User: My target is a DUF47 family protein from Mesorhizobium: MTKKDSSAARTRAISAAVRRFPQFELAIYRLMDRSESFRDMCEELADAEFALSKVDEIRLELREPRRVEWEELVDRLVDEVGAVLNTDAVRKSATTPWPPR
My starting binder is a nanobody: QVQLVESGGALVQPGGSLRLSCAASGFTFSSNSMRWYRQAPGKEREWVAGISKRGGTASYEDSVEGRFTISRDDARNTVYLQMNSLKPEDTAVYYCTKFSWDEETELGQHYWGQGTQVTVSS

Modelled complex:
């Protein structure tokens, strides 16, 4: 894997998470560096959202079933990422003097 | 070719337990998150539980949290759903699923098994 490919995947993952949780932008950058499972979640979210953005390019009769399935998947991934970010925020508040937003 | 084969569904009394298995093949199992969905007669398919690739994180729908446990065995290419304290409302066909993104075609694909029937009835 080239450095360009790794950088692009990281950029897409960060962008997907920040779009949904702009209030956690600093935590997202930190967790992207420190947690493989968080990186994996954000990459999957980016992939699912991109697939959903292309749903109108598939066969007409499959568009609505696929849209419903993929929207549900995106909702689940957003919930999973959000749960990690909220848990991190609680730990951070208990151990560091970072002001909340 | 991707294959997902669920097993372990049965008829069980309320309060009972079942363990579902999903045997996976045709892809690199350890590089994929896995999820369980269920569909009751006349209802839409709903998400039940998910587990991240490599098993670092598990998540659950509220009504099953505390009763169901998702797990994976990457050496056996298998994902499990342990179901305890079963209720009649848990009656459904259970499906394991994966989502794959194909970078070459820029298309997502959602793969489903054929399902296994769980019936909770006195």
């Amino acid at each position: 894997m080239t450095k360009k490919d790794s950088s692009a995947a990281r950029t897409r993952a960060i962008s997907a998470a920040v779009r949904r949780f702009p209030q956690f932008e600093l935590a997202i950058y930190r967790l992207m560096d420190r947690s493989e499972s968080f990186r994996d979640m954000c990459e999957e979210l980016a992939d699912a959202e991109f697939a959903l953005s292309k749903v109108d390019e598939i066969r007409l009769e499959l568009r609505e079933p696929r849209r419903v399935e993929w929207e549900e998947l995106v909702d689940r991934l957003v919930d999973e990422v959000g749960a990690v970010l909220n848990t991190d925020a609680v730990r951070k508040s208990a151990t560091t003097p970072w002001p909340p937003r | 070719q991707v294959q997902l084969v669920e097993s372990g569904g049965a008829l069980v009394q309320p309060g009972g337990s079942l363990r579902l298995s999903c045997a996976a093949s045709g892809f690199t199992f350890s590089s994929n998150s896995m999820r369980w969905y269920r569909q009751a007669p006349g209802k839409e398919r709903e998400w039940v539980a998910g587990i991240s690739k490599r098993g670092g994180t598990a998540s659950y729908e509220d009504s099953v949290e505390g009763r169901f446990t998702i797990s994976r065995d990457d050496a056996r290419n298998t994902v499990y759903l342990q179901m305890n304290s079963l209720k009649p409302e848990d009656t459904a066909v259970y499906y394991c699923t994966k989502f794959s993104w194909d970078e070459e075609t820029e298309l997502g694909q959602h793969y489903w098994g054929q399902g296994t029937q769980v019936t909770v009835s006195s």
How does it sit?

Expert: It lies across a helical, largely acidic face. Numbering each chain sequentially, CDR1's S33 hydrogen-bonds to target E44, while R35 forms salt bridges with target E44 and E80. In CDR2, K53 and R54 pair with target D40, and S59 hydrogen-bonds to target E80. CDR3's F99 and W101 cover a more hydrophobic patch including target A48, F50, A51, W70 and L73. Framework residues Y37, W47 and W112 meet target E72, R76 and E69, respectively.

All structures and binding outcomes here are computed, not measured.

User: Give me a call on S59N: keep, cut, or indifferent?

Expert: Indifferent; predicted binding is flat. Asparagine still rests against target E80 but loses serine's hydrogen bond to it, so that bond seems dispensable in this setting. The starting design remains the incumbent, the best so far, on which the next round builds.

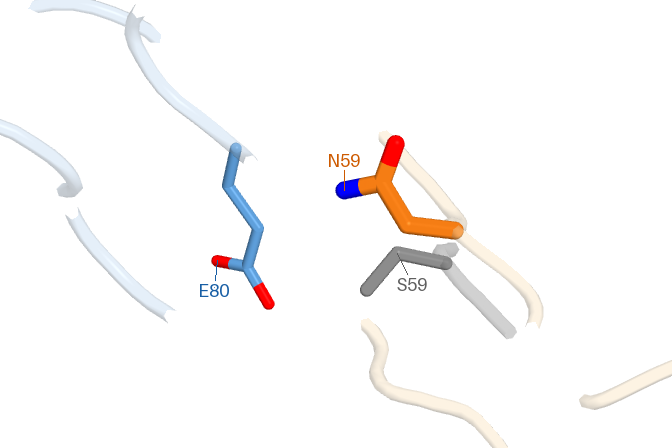
S59N beside target E80, with the old side chain gray, the new one orange and target residues blue. Only one of the repeated predictions is pictured each time, with dashes for its possible hydrogen bonds; the description keeps to bonds found in a majority of the models.

User: True or false: relative to the incumbent, W101F would favor binding.

Expert: True, by prediction, and F101 carries forward. Phenylalanine covers the same target residues as tryptophan: D47, F50 and A51. Binder W112 leaves target E69, and binder E103 nears the like-charged target D47. Neither shift explains a gain, though the smaller ring may simply fit better.

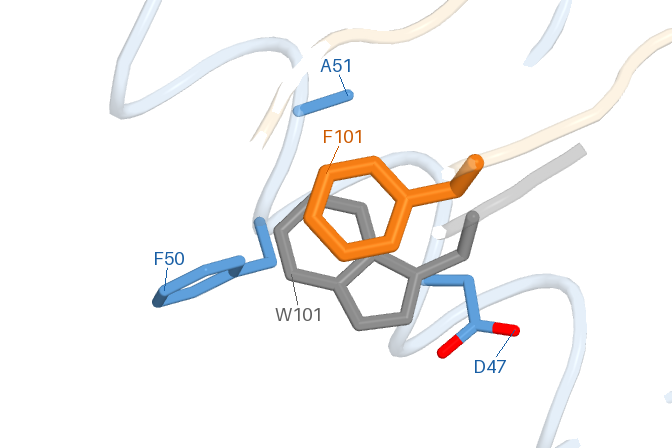
W101F with target D47, F50 and A51.

User: Label the F99H variant as gain, loss, or neutral.

Expert: Neutral in the predictions, so F99 stays. Histidine keeps the contacts with target W70 and L73 but gives up A48, and binder Y37 no longer packs against target E72. A more polar ring appears able to do much of the same job.

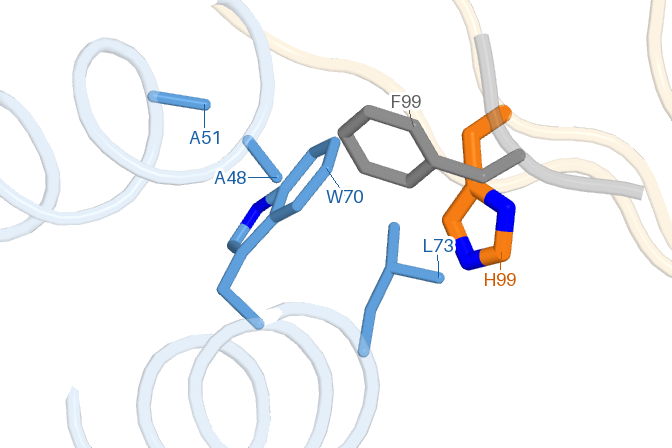
F99H among target A48, A51, W70 and L73.

User: What happens to binding with E106R?

Expert: It is expected to stay put, and E106 remains. This CDR3 glutamate lies against target F50, near the like charge of E57. Arginine makes a salt bridge to E57, but leaves F50 and approaches the positive target K54. Binder Y37 also loses its hydrogen bond to target E72. The changes plausibly cancel.

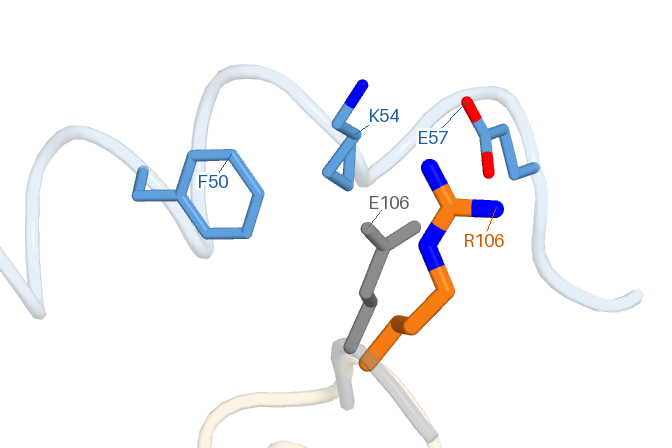
E106R with target F50, K54 and E57.

User: Keep, cut, or indifferent on G108S?

Expert: Cut; modelled binding worsens. This CDR3 glycine only grazes target A51, R66 and W70. Serine settles against W70, while binder Y37 loses its hydrogen bond to target E72. The loop may need glycine's flexibility or small size, although the contacts don't settle that.

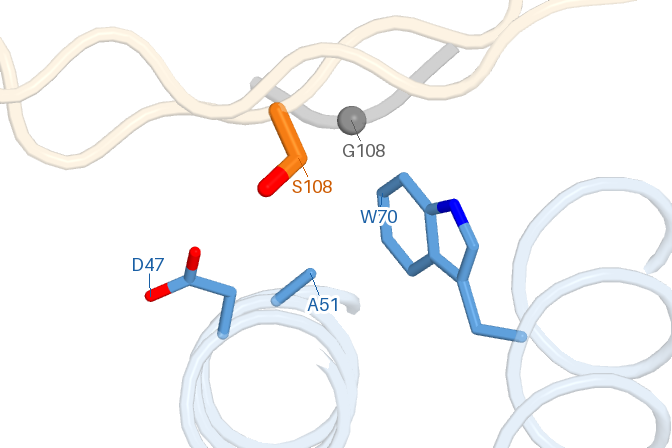
G108S near target D47, A51 and W70.

User: True or false: S59K, F99M and G108V together would favor binding.

Expert: False; they are predicted to disfavor it heavily, and none is kept. In the incumbent, S59 bonds to target E80, F99 lies on target A48, W70 and L73, and G108 skims the surface. The variant has no reliable placement on the target, and the blame cannot be assigned to any one mutation.

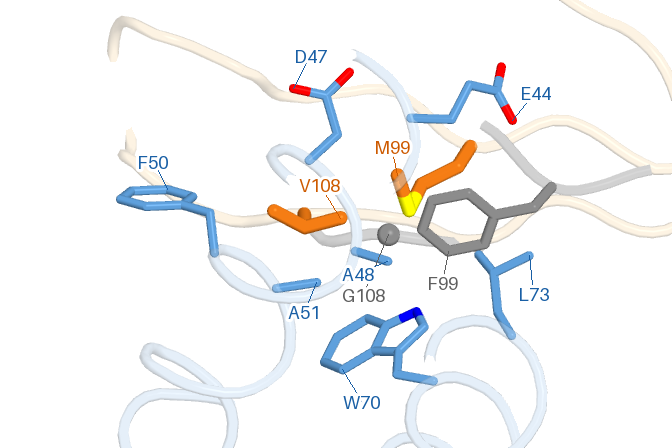
F99M and G108V with target residues including A48, W70 and L73.

User: Is R54G a gain, a loss, or neutral?

Expert: Neutral, as computed, so R54 stays. Glycine gives up the salt bridges to target E36 and D40 and makes no lasting contact, while binder F99 slips off target W70. Those bridges may contribute little overall, as is common when water competes for the charges.

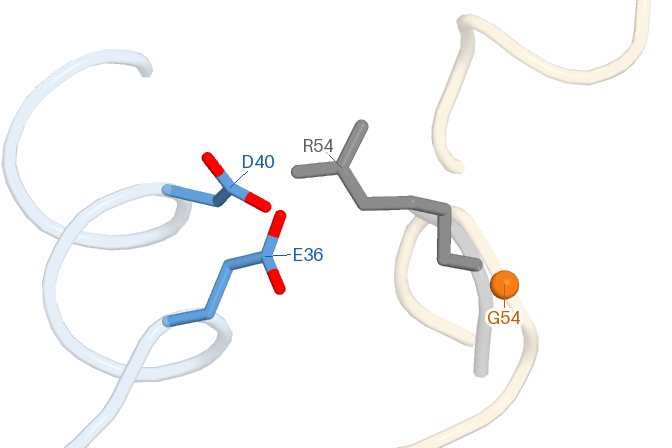
R54G beside target E36 and D40.

User: Suppose R35I goes in. What happens to binding?

Expert: Predicted binding falls sharply, and R35 stays. Arginine pairs with target E44 and E80 while leaning on L73. Isoleucine is shorter and uncharged, and the variant has no dependable pose. That suggests a long, positive side chain matters between these acids.

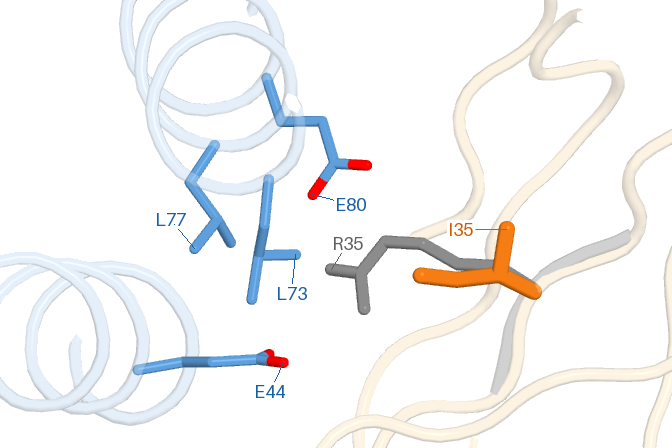
R35I laid onto the incumbent's pose, with target E44, L73, L77 and E80.

User: What's your call on F101V?

Expert: Cut; binding is predicted to worsen. Phenylalanine spans target D47, F50 and A51, whereas the valine variant cannot be placed with confidence. Since both tryptophan and phenylalanine cover this patch, it probably needs a broad aromatic face that valine lacks.

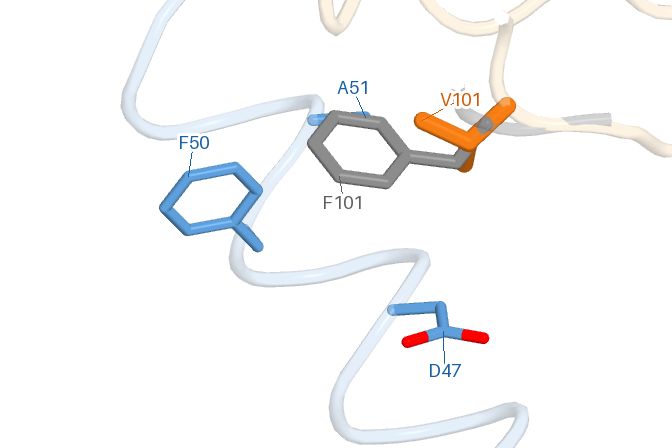
F101V with target D47, F50 and A51.

User: True or false: S52Y would favor binding.

Expert: True; the predicted gain is large, and Y52 joins the incumbent. Serine at this CDR2 position has no consistent partner. Tyrosine reaches target D40, M41, L77 and E80, hydrogen-bonding to E80, and binder K53 gains a salt bridge to target E43. The ring apparently fills unused space by M41 and L77 while its hydroxyl suits the neighboring acid.

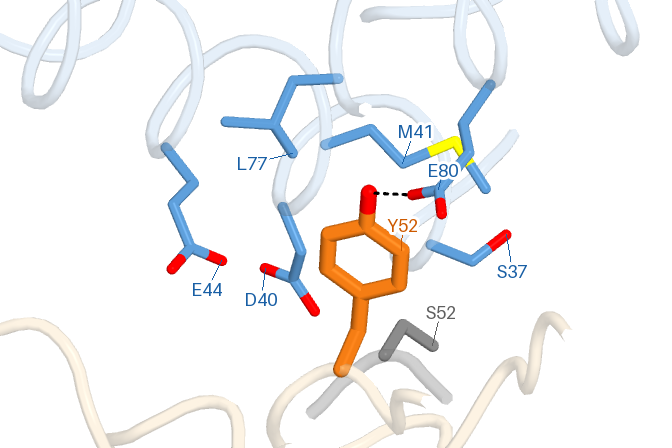
S52Y among target S37, D40, M41, E44, L77 and E80.

User: Label the combination of R35V, Y52H and K53R: gain, loss, or neutral?

Expert: A large predicted loss, so all are dropped. The incumbent's R35 pairs with target E44, Y52 sits by target M41 and L77, and K53 pairs with target E43. No trustworthy pose emerges for the variant. Losing R35 is a reasonable suspect given R35I, but this round cannot separate the mutations.

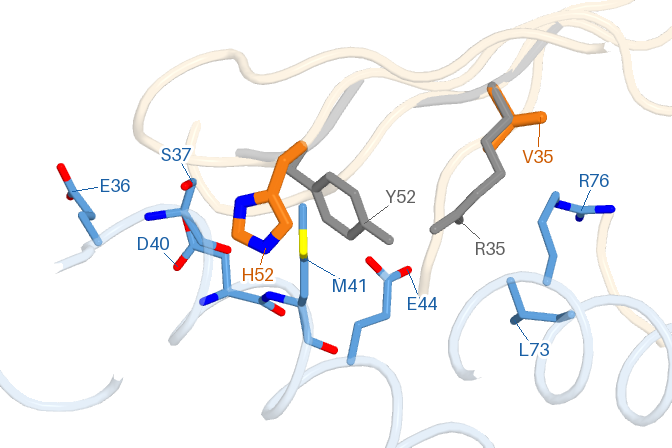
Y52H and R35V laid onto the incumbent's pose, with target residues including D40, M41, E44 and L73.

User: What does S59H do to binding?

Expert: Modelled binding decreases, so S59 stays. Histidine touches target E80 without serine's hydrogen bond. Binder Y52 shifts from target D40 to E44, and binder R54 stops packing against target E36. Asparagine loses the same bond harmlessly in the starting design, so the cost may come from histidine's bulk disturbing Y52.

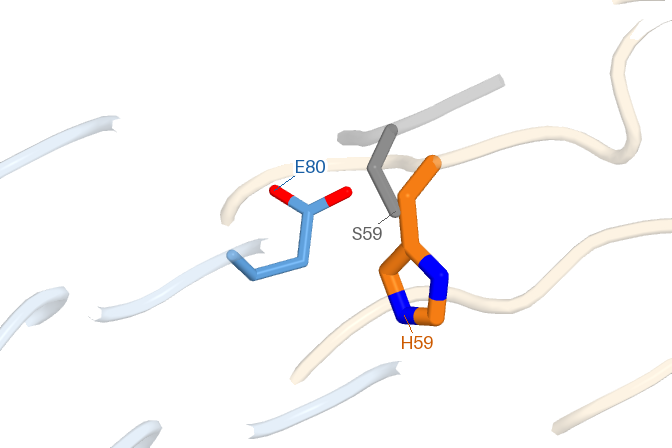
S59H beside target E80.

User: Give me a call on G55S, Q109E and H110M together.

Expert: Keep; predicted binding improves, and all three carry forward. In CDR2, where glycine has no stable contact, S55 meets target E36 and S37 and makes side-chain and backbone hydrogen bonds with D40. In CDR3, Q109 only brushes target W70, whereas E109 forms a salt bridge with target R66. M110 trades histidine's hydrogen bond to target E69 for packing and a backbone hydrogen bond with R66.

Binder W112 now bonds to E69, and binder R54 switches a salt bridge from target E36 to E43. Both loops seem to find complementary partners, but no single mutation can take the credit.

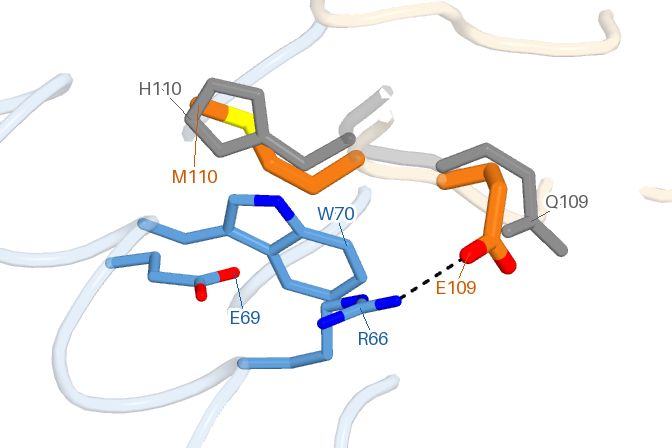
H110M and Q109E with target R66, E69 and W70.

User: True or false: F99V would favor binding.

Expert: False; it is expected to disfavor binding strongly, and F99 stays. The ring here touches target E44, D47, A48, A51, W70 and L73, while valine reaches only W70. Binder Y37 also loses target E72, and M110 loses its backbone bond to target R66. Given the tolerance for histidine, a flat ring's reach seems to be what matters.

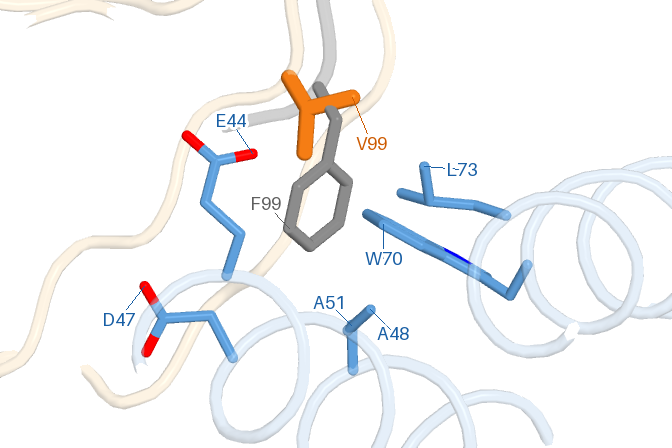
F99V among target E44, D47, A48, A51, W70 and L73.

User: Gain, loss, or neutral for Y52N?

Expert: A large computed loss, leaving the incumbent unchanged. Asparagine merely skims target S37, M41 and E80, giving up tyrosine's packing and its hydrogen bond to E80. Nearby, binder S55 leaves target E36. A short amide probably cannot fill the space the ring occupies.

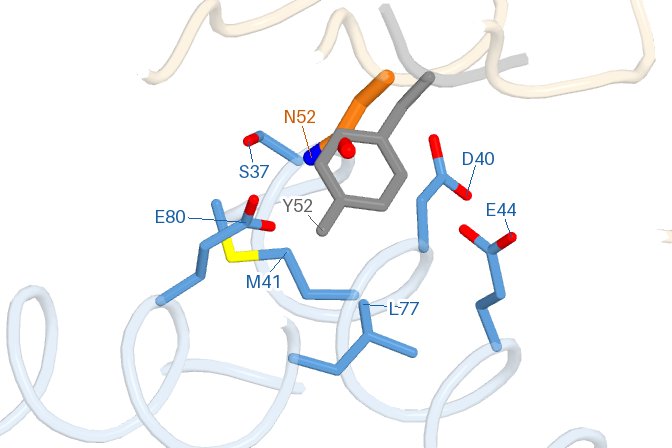
Y52N among target S37, D40, M41, E44, L77 and E80.

User: And what happens to binding with Y52D?

Expert: It drops steeply in the predictions, so Y52 stays. Aspartate hydrogen-bonds to target S37 but abandons tyrosine's contacts with D40, M41, L77 and E80. Its negative charge may be unwelcome among these acids, yet neutral asparagine also fares badly, which points to the missing tyrosine as the shared cause.

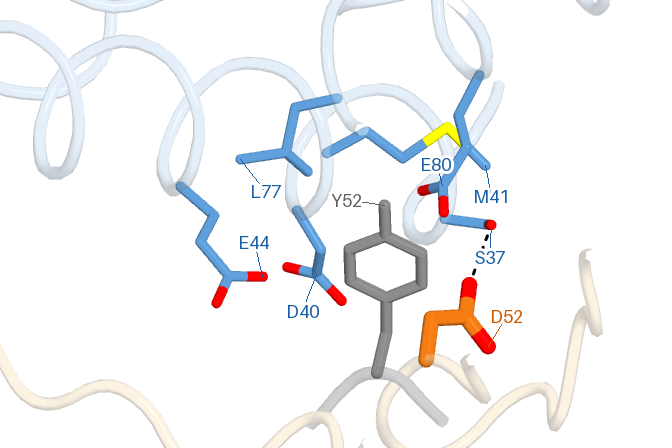
Y52D among target S37, D40, M41, E44, L77 and E80.

User: Which design comes out best overall?

Expert: The one carrying S52Y, G55S, W101F, Q109E and H110M. It is predicted to bind far better than the start, with a confidently modelled interface.

Its sequence is: QVQLVESGGALVQPGGSLRLSCAASGFTFSSNSMRWYRQAPGKEREWVAGIYKRSGTASYEDSVEGRFTISRDDARNTVYLQMNSLKPEDTAVYYCTKFSFDEETELGEMYWGQGTQVTVSS

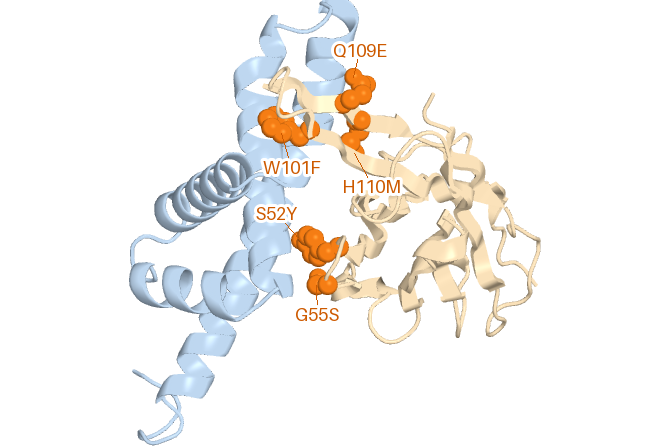
The whole final complex, with the target pale blue, the binder pale orange and side chains that differ from the start as orange spheres.

User: What does this target want from a binder?

Expert: The predictions favor aromatic packing around a well-placed positive charge. On the binder, that means arginine at 35 facing target E44, and tyrosine at 52 covering target M41 and L77 while bonding to E80. They favor a ring at 99 against target W70 and L73, with histidine tolerated, and phenylalanine over tryptophan at 101 against target F50. Binder S55, E109 and M110 help as a set, engaging target D40 and R66.

Binder positions 54 and 106 look more forgiving, so a salt bridge alone does not mark a residue as essential. The predictions argue against replacing R35 with a branched hydrophobic residue, putting short side chains at 52, 99 or 101, adding a side chain at G108, or placing histidine at 59 alongside Y52.